# A nanobody against an Arthrobacter agilis VRR-NUC protein

The starting design, a 118-residue nanobody, sat with its CDR2 against the helices of the target, a VRR-NUC domain-containing protein from Arthrobacter agilis. All structures and binding outcomes here were computed, and none was measured.

Target: MTRFPVLTAAEHRLKMCNAWSEQQLQDKVVQLAEELGWMTFHVYDSRRSNPGWPDLVLVHPVCRRLIIWELKSKNGRATPAQLTWLTALRNLGLNVGIKKPEDWASESIQRELAARADSTIEGTPSA

Starting binder: EVQLQASGGGLVQPGGSLRLSCAASGITISNYAMSWYRQAPGKQREVVATISGQGFTIYQDSVEGRFTISRDMAKNTVYLQMNSLKPEDTAVYFCNAARSYRGRLNYWGQGTQVTVSS

Predicted structure:
């Protein structure tokens, strides 16, 4: 029986992050990305575009990397249109996906923003 | 007044190593994205390595695996360990401190010359 459960630091961080809105998560991601030299583009007005395009595009021109993410709050879901776009982009080999506050709490997002380019890309020709 | 003092440059043979230092005053480096830039004669200044305020790092492709950015919070100093140096690494190296949100100013240090020559 736990009368007063004590959260580990990691559990506390997850609880705090899971309270974030989608916008709060986006602000954290964009802040770090820009600190690391990523150009960031986020869609605020989709009235003149097809539905479902992911909200956040990150380009690192120096490292020659491209990331395309859909950000959601803890309970948010990608729409069917968003899933269609993400699937198509992933099938092209792009780094795409859905990111949630738990991905920030675990530092998965931060490590991806800091990760070096794929060595396969740097190795280009197999010969 | 914010000052970034870069040092540690010099002449080294290909394959050699150097460690650059950037001592900061007037700011706390954990509040800034700290970067090393370089500029070769006739070329534009380019970012080489960055360490975020949170400590995450990113590198230009040409130096990944050879250079390591780090910092010592007690000394308020940022380092660039440069290994396996090549002639194309020859440049003046500059330290930079920047915040990532709108409207902030960049702070720049004086350059330190690195020359890689046989």
């Amino acid at each position: 029986m736990t009368r007063f459960p004590v959260l580990t630091a990691a559990e506390h961080r997850l609880k705090m992050c899971n309270a974030w809105s989608e916008q709060q998560l986006q602000d954290k991601v964009v802040q770090l990305a820009e600190e690391l030299g990523w150009m960031t583009f986020h869609v605020y007005d989709s009235r003149r575009s097809n539905p479902g395009w992911p909200d956040l595009v990150l380009v690192h021109p120096v490292c020659r990397r491209l990331i395309i993410w859909e950000l959601k709050s803890k309970n948010g879901r990608a729409t069917p249109a968003q899933l269609t776009w993400l699937t198509a982009l992933r099938n092209l080999g792009l780094n795409v996906g859905i990111k949630k506050p738990e991905d920030w709490a675990s530092e998965s997002i931060q490590r991806e923003l800091a990760a070096r380019a794929d060595s396969t890309i740097e190795g280009t020709p197999s010969a | 007044e914010v000052q970034l003092q870069a040092s540690g440059g010099g002449l080294v043979q290909p394959g050699g190593s150097l460690r650059l230092s950037c001592a900061a005053s007037g700011i706390t480096i954990s509040n800034y994205a700290m970067s090393w830039y370089r500029q070769a004669p006739g070329k534009q200044r380019e970012v080489v390595a960055t360490i975020s305020g949170q400590g995450f790092t990113i590198y230009q492709d040409s130096v990944e695996g050879r250079f390591t950015i780090s910092r010592d919070m007690a000394k308020n100093t940022v380092y660039l360990q440069m290994n396996s140096l090549k002639p194309e690494d020859t440049a003046v190296y500059f330290c930079n401190a920047a915040r990532s949100y709108r409207g902030r100013l960049n702070y720049w240090g004086q350059g330190t010359q690195v020359t890689v020559s046989s």

Numbering runs sequentially along each chain, without antibody conventions. Binder Ala33 (CDR1), Thr50, Ser52 and Gly53 (CDR2), and Ser100 (CDR3) lined the target helix bearing Gln31, Glu34, Glu35 and Leu36. Binder Phe56 and Ile58 reached neighboring surfaces, while framework Asp61 and Glu64 paired with target arginines. Each mutant was compared with its parent, the best design so far.

## p.Thr57Val + p.Ile58Leu + p.Ser100Asn

Binder Thr57 grazed target Leu36 and Ala114, Ile58 packed against Leu36, His60 and Cys63, and Ser100 touched Glu34 and Glu35 while hydrogen-bonding to Gln31's backbone. The prediction flagged a possible affinity loss. No reliable pose emerged to explain it.

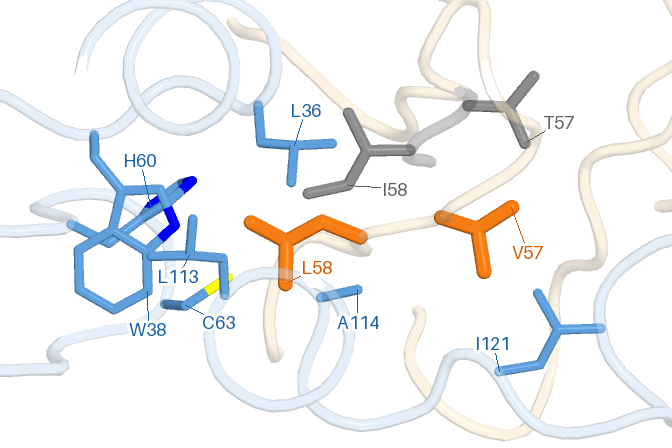
Binder p.Ile58Leu + p.Thr57Val near target Leu36, His60 and Ala114, with old side chains gray, new ones orange and target residues blue. The close-ups each come from a single predicted structure, whose polar contacts are dashed; the text counts only contacts that most of the models share.

## p.Gly53Asp + p.Ile58Leu

Binder Gly53's backbone hydrogen-bonded to target Glu35, and Ile58 lay against Leu36. Carrying these mutations, the binder was predicted to be impaired. Its placement was uncertain, but aspartate beside Glu35 could have caused charge repulsion.

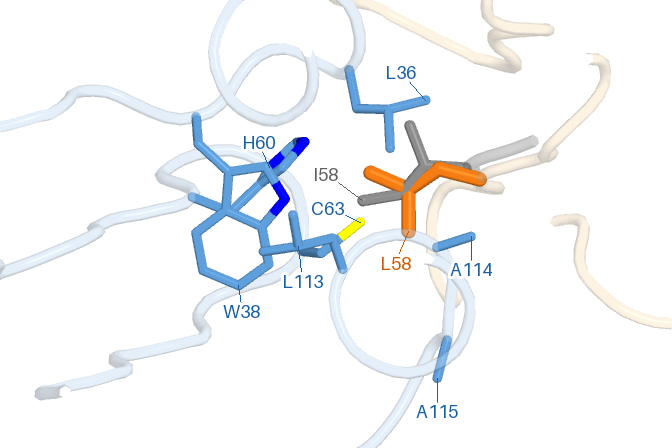
Binder p.Ile58Leu near target Leu36, His60 and Cys63.

## p.Ser52Leu + p.Ile58Trp

Binder Ser52 rested on target Glu35 and Leu36, and Ile58 also met Leu36. Our model estimated that the pair diminished binding. No convincing pose formed; either larger side chain might have crowded the helix.

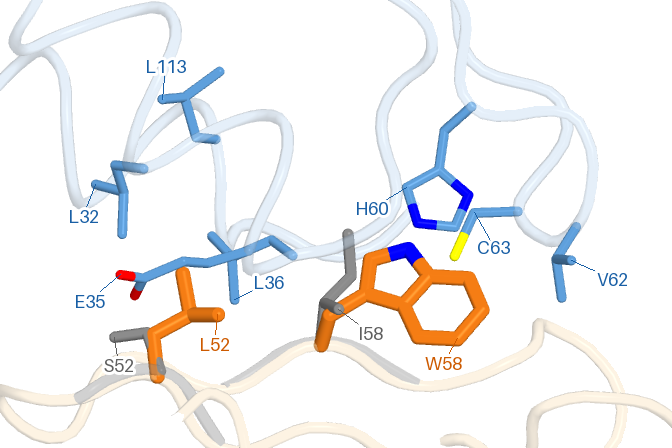
Binder p.Ile58Trp + p.Ser52Leu, overlaid on the parent's pose, near target Glu35, Leu36 and His60.

## p.Ala33Asn + p.Phe56Glu

Binder Ala33 touched target Glu35, while Phe56 lay across Leu32, Glu107, Gln110 and Ala114. The mutant was predicted to bind less strongly than the parent and lacked a dependable pose. Glutamate plausibly suited this partly hydrophobic, partly acidic patch poorly.

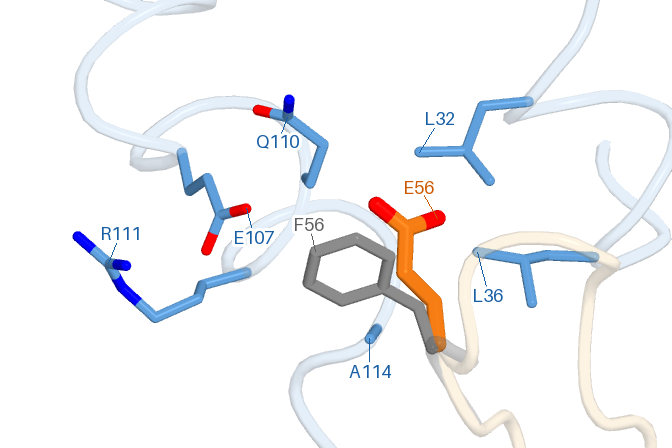
Binder p.Phe56Glu, overlaid on the parent's pose, near target Leu32, Glu107 and Gln110.

## p.Gly53Asn + p.Gln54Phe + p.Thr57Leu

Binder Gly53 bonded to target Glu35, Gln54 brushed Trp104 and Gln110, and Thr57 skimmed Leu36 and Ala114. In predicted binding, the mutant was inferior to the parent. Without a trustworthy pose, the cause remained unclear.

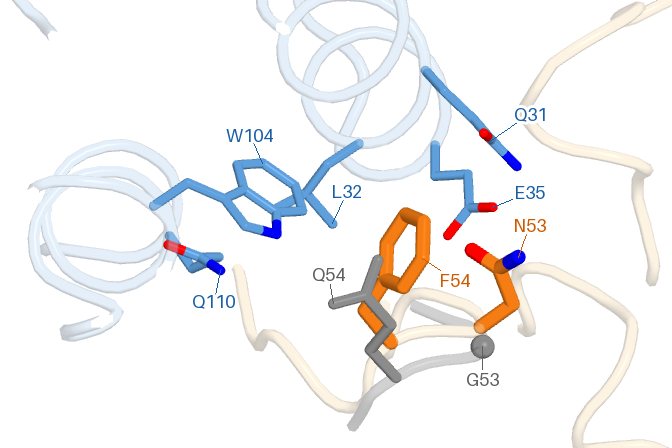
Binder p.Gln54Phe + p.Gly53Asn, overlaid on the parent's pose, near target Glu35, Trp104 and Gln110.

## p.Thr50Val + p.Gly53Ser + p.Ile58Lys

Binder Thr50 contacted target Leu36, Gly53 bonded to Glu35, and Ile58 met Leu36, His60 and Cys63. The computed effect on binding was strongly positive, and this mutant became the parent.

Val50 stayed on target Leu36, and Ser53 added a side-chain hydrogen bond to Glu35. Lys58 kept isoleucine's contacts, touched Trp38 and hydrogen-bonded to the backbone of Leu113 and Ala115. Lysine can pack with its hydrocarbon stem while its amine reaches carbonyl oxygens, which perhaps offset the like charge of nearby target Arg65.

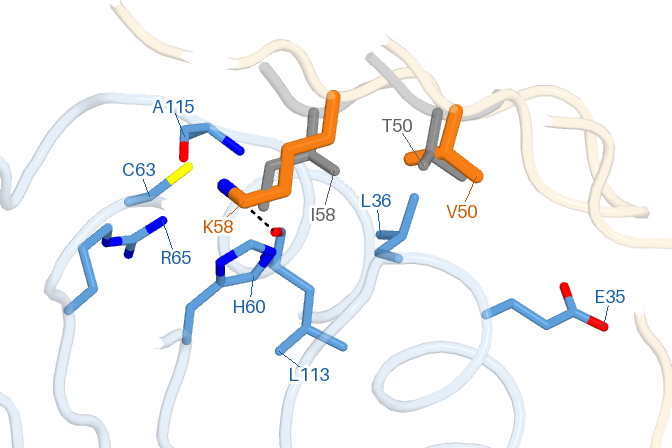
Binder p.Ile58Lys + p.Thr50Val near target Leu36, Arg65, Leu113 and Ala115.

## p.Ser53Gly + p.Lys58Ile

Binder Ser53 hydrogen-bonded to target Glu35, and Lys58 to the Leu113 and Ala115 backbone. The prediction flagged a possible large affinity loss. The side-chain bonds vanished while most packing remained. Val50 alone was therefore insufficient, and the earlier gain probably needed Ser53, Lys58 or both.

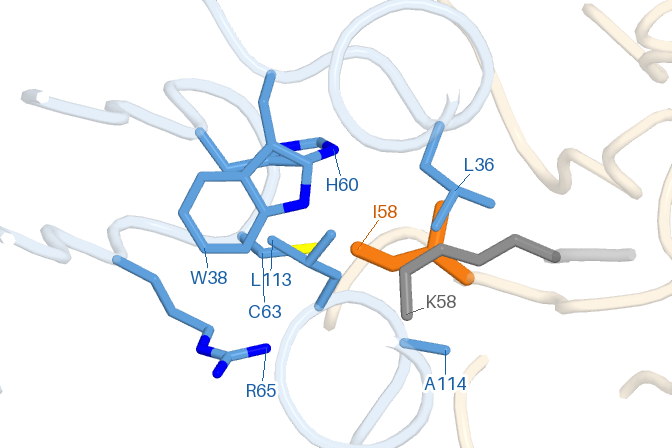
Binder p.Lys58Ile near target Leu36, His60 and Leu113.

## p.Ser53Asn + p.Phe56Asp

Binder Ser53 engaged target Glu35, and Phe56 covered Leu32, Gln110 and Ala114. With these mutations, predicted binding was severely impaired, and no credible pose emerged. Aspartate may have forfeited the ring's packing, or asparagine may have been too bulky beside Glu35.

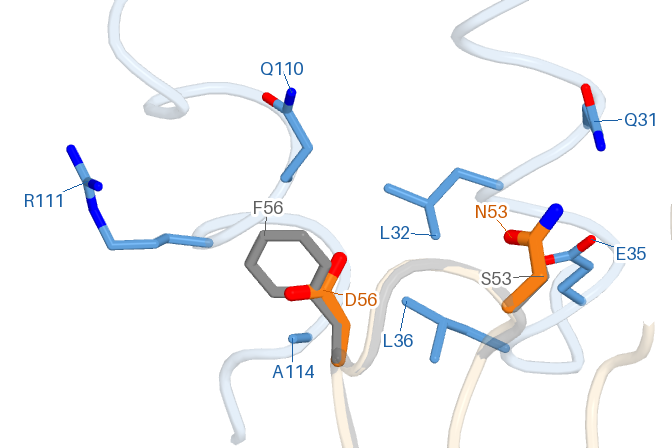
Binder p.Phe56Asp + p.Ser53Asn, overlaid on the parent's pose, near target Leu32, Glu35 and Gln110.

## p.Gln54Glu + p.Ser100Phe

In this parent, binder Gln54 only grazed target Glu35, and Ser100 only grazed Glu34. Our model estimated that the pair boosted binding, and both mutations were carried forward.

Glu54 formed a salt bridge with target Lys28 and Phe100 packed against Glu34, although Phe56 lost Ala114. Either the charge pairing or the ring's cover of glutamate's hydrocarbon stem could have helped.

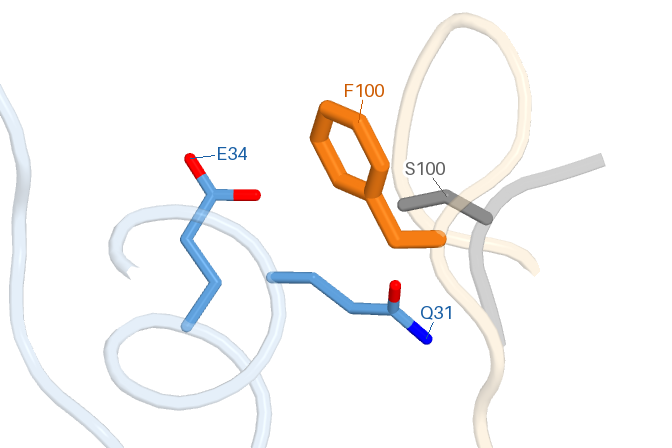
Binder p.Ser100Phe near target Gln31 and Glu34.

## p.Ser52Phe + p.Phe56Trp

Binder Ser52 lightly touched target Leu32, Glu35 and Leu36, while Phe56 rested on Leu32, Glu107 and Gln110. The mutant was expected to bind far less strongly than the parent. It could not be placed reliably, perhaps because the added bulk did not fit.

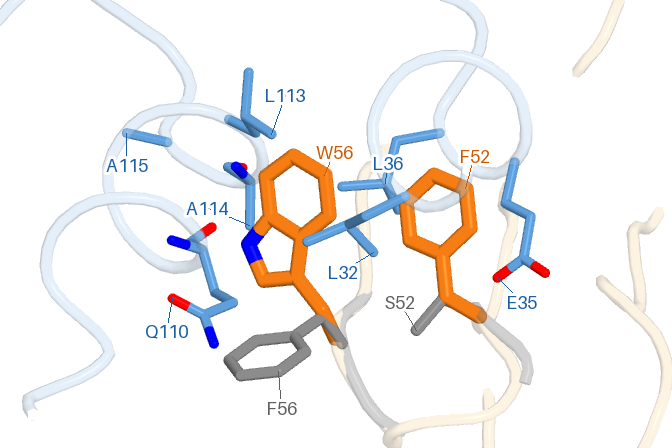
Binder p.Phe56Trp + p.Ser52Phe, overlaid on the parent's pose, near target Leu32, Glu35 and Gln110.

## p.Ala33Asn + p.Lys58Arg

Binder Ala33 abutted target Glu35, and Lys58 bonded to the Leu113 and Ala115 backbone. Predicted binding was far inferior to the parent's, with no settled pose. Arginine kept the charge, but its broad tip may have fitted poorly; Asn33 could equally have been responsible.

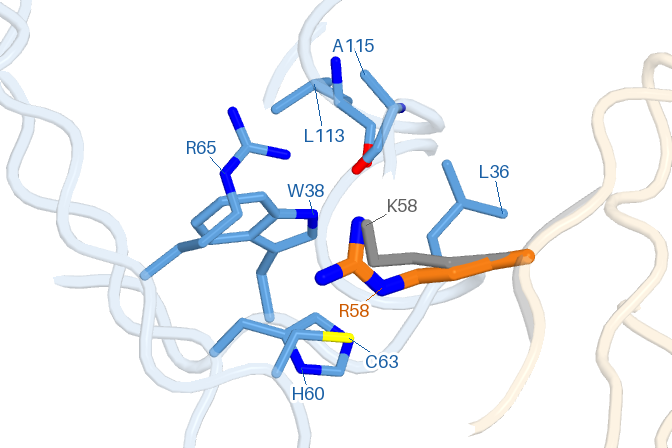
Binder p.Lys58Arg, overlaid on the parent's pose, near target Arg65, Leu113 and Ala115.

## p.Ser52Arg + p.Phe100Leu

Binder Ser52 skimmed target Leu32, Glu35 and Leu36, and Phe100 leaned on Glu34. The computed effect on binding was strongly negative. The pose was unresolved, but arginine might have crowded the helix, or leucine covered too little of it.

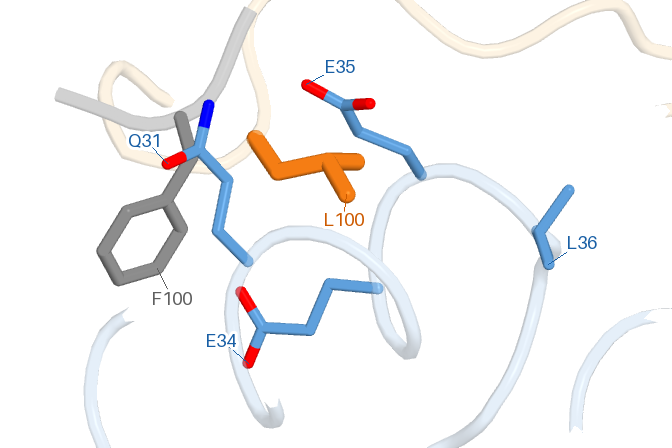
Binder p.Phe100Leu, overlaid on the parent's pose, near target Glu34 and Glu35.

## p.Phe56Leu + p.Phe100Leu

Binder Phe56 contacted target Leu32, Glu107 and Gln110, and Phe100 contacted Glu34. The model flagged a possible large drop in affinity. Leu56 lost target Glu107 and Leu100 scarcely reached Glu34, although Lys58 gained a bond to Ala114's backbone. Hydrophobicity alone apparently could not replace one or both rings.

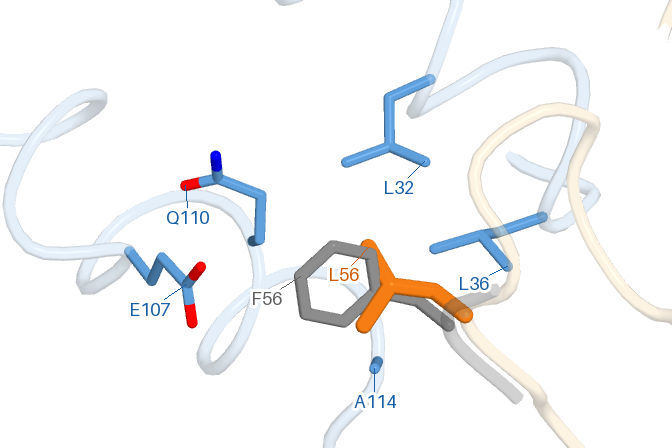
Binder p.Phe56Leu near target Leu32, Glu107 and Gln110.

## p.Ala98Lys + p.Tyr101Lys

Neither binder Ala98 nor Tyr101, both in CDR3, touched the target consistently. Carrying the two lysines, the binder was improved in predicted binding and became the parent.

Lys101 packed against target Gln31, while Lys98 made no lasting contact. Positive charge may also have complemented this helix's glutamates, though neither lysine formed a salt bridge.

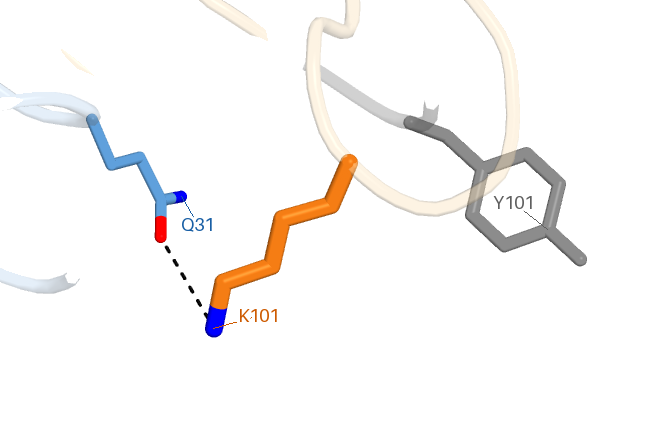
Binder p.Tyr101Lys near target Gln31.

## p.Lys58Tyr + p.Phe100Gln

Binder Lys58 packed against target Leu36, His60, Cys63 and Ala114 while keeping its bonds to the target backbone, and Phe100 covered Glu34 and Glu35. Our model estimated that the pair sharply diminished binding. No reliable pose remained, possibly because the amine's bonds or the ring's packing were lost.

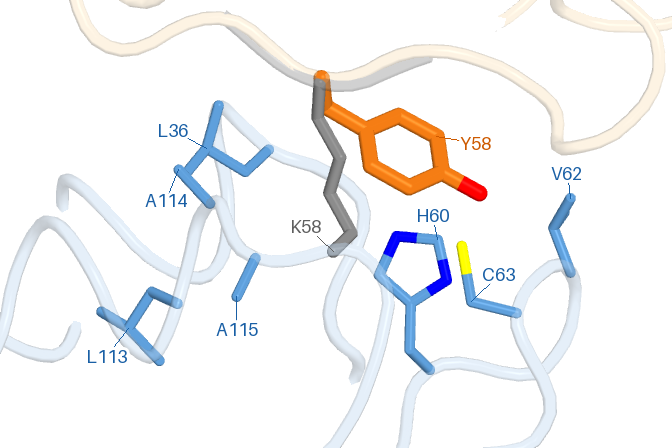
Binder p.Lys58Tyr, overlaid on the parent's pose, near target Leu36, His60 and Leu113.

## The final design

The best design carried p.Thr50Val + p.Gly53Ser + p.Gln54Glu + p.Ile58Lys + p.Ala98Lys + p.Ser100Phe + p.Tyr101Lys. It was predicted to bind far better than the start, with moderate confidence in its interface.

Final binder: EVQLQASGGGLVQPGGSLRLSCAASGITISNYAMSWYRQAPGKQREVVAVISSEGFTKYQDSVEGRFTISRDMAKNTVYLQMNSLKPEDTAVYFCNAKRFKRGRLNYWGQGTQVTVSS

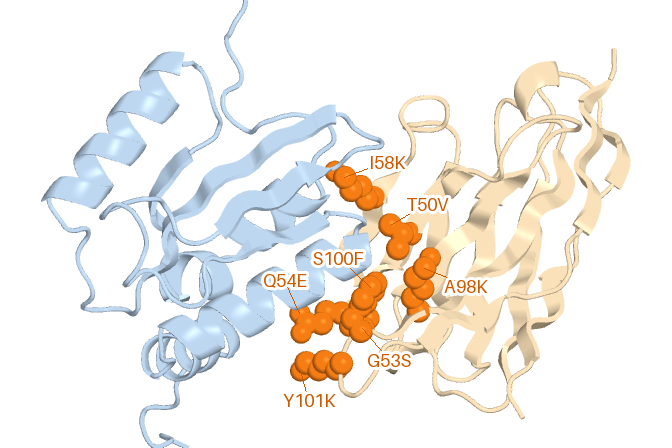
The final complex, with the target pale blue, the binder pale orange and side chains differing from the start as orange spheres.

## What this target wants from a binder

The predictions favored a CDR2 with serine at 53 to hydrogen-bond target Glu35, glutamate at 54 to pair with Lys28, and lysine at 58 to reach the Leu113 and Ala115 backbone. They favored phenylalanine at binder 56 over target Leu32, Glu107 and Gln110, and at 100 over Glu34 and Glu35. Binder Val50 on target Leu36 and Lys101 on Gln31, accompanied by Lys98, rounded out the set.

They disfavored enlarging binder Ala33 or Ser52, placing aspartate or asparagine at 53, putting acids at 56, and replacing Lys58 or either phenylalanine, even with similar residues. Because mutations always came in groups, these preferences applied more firmly to combinations than to any single position.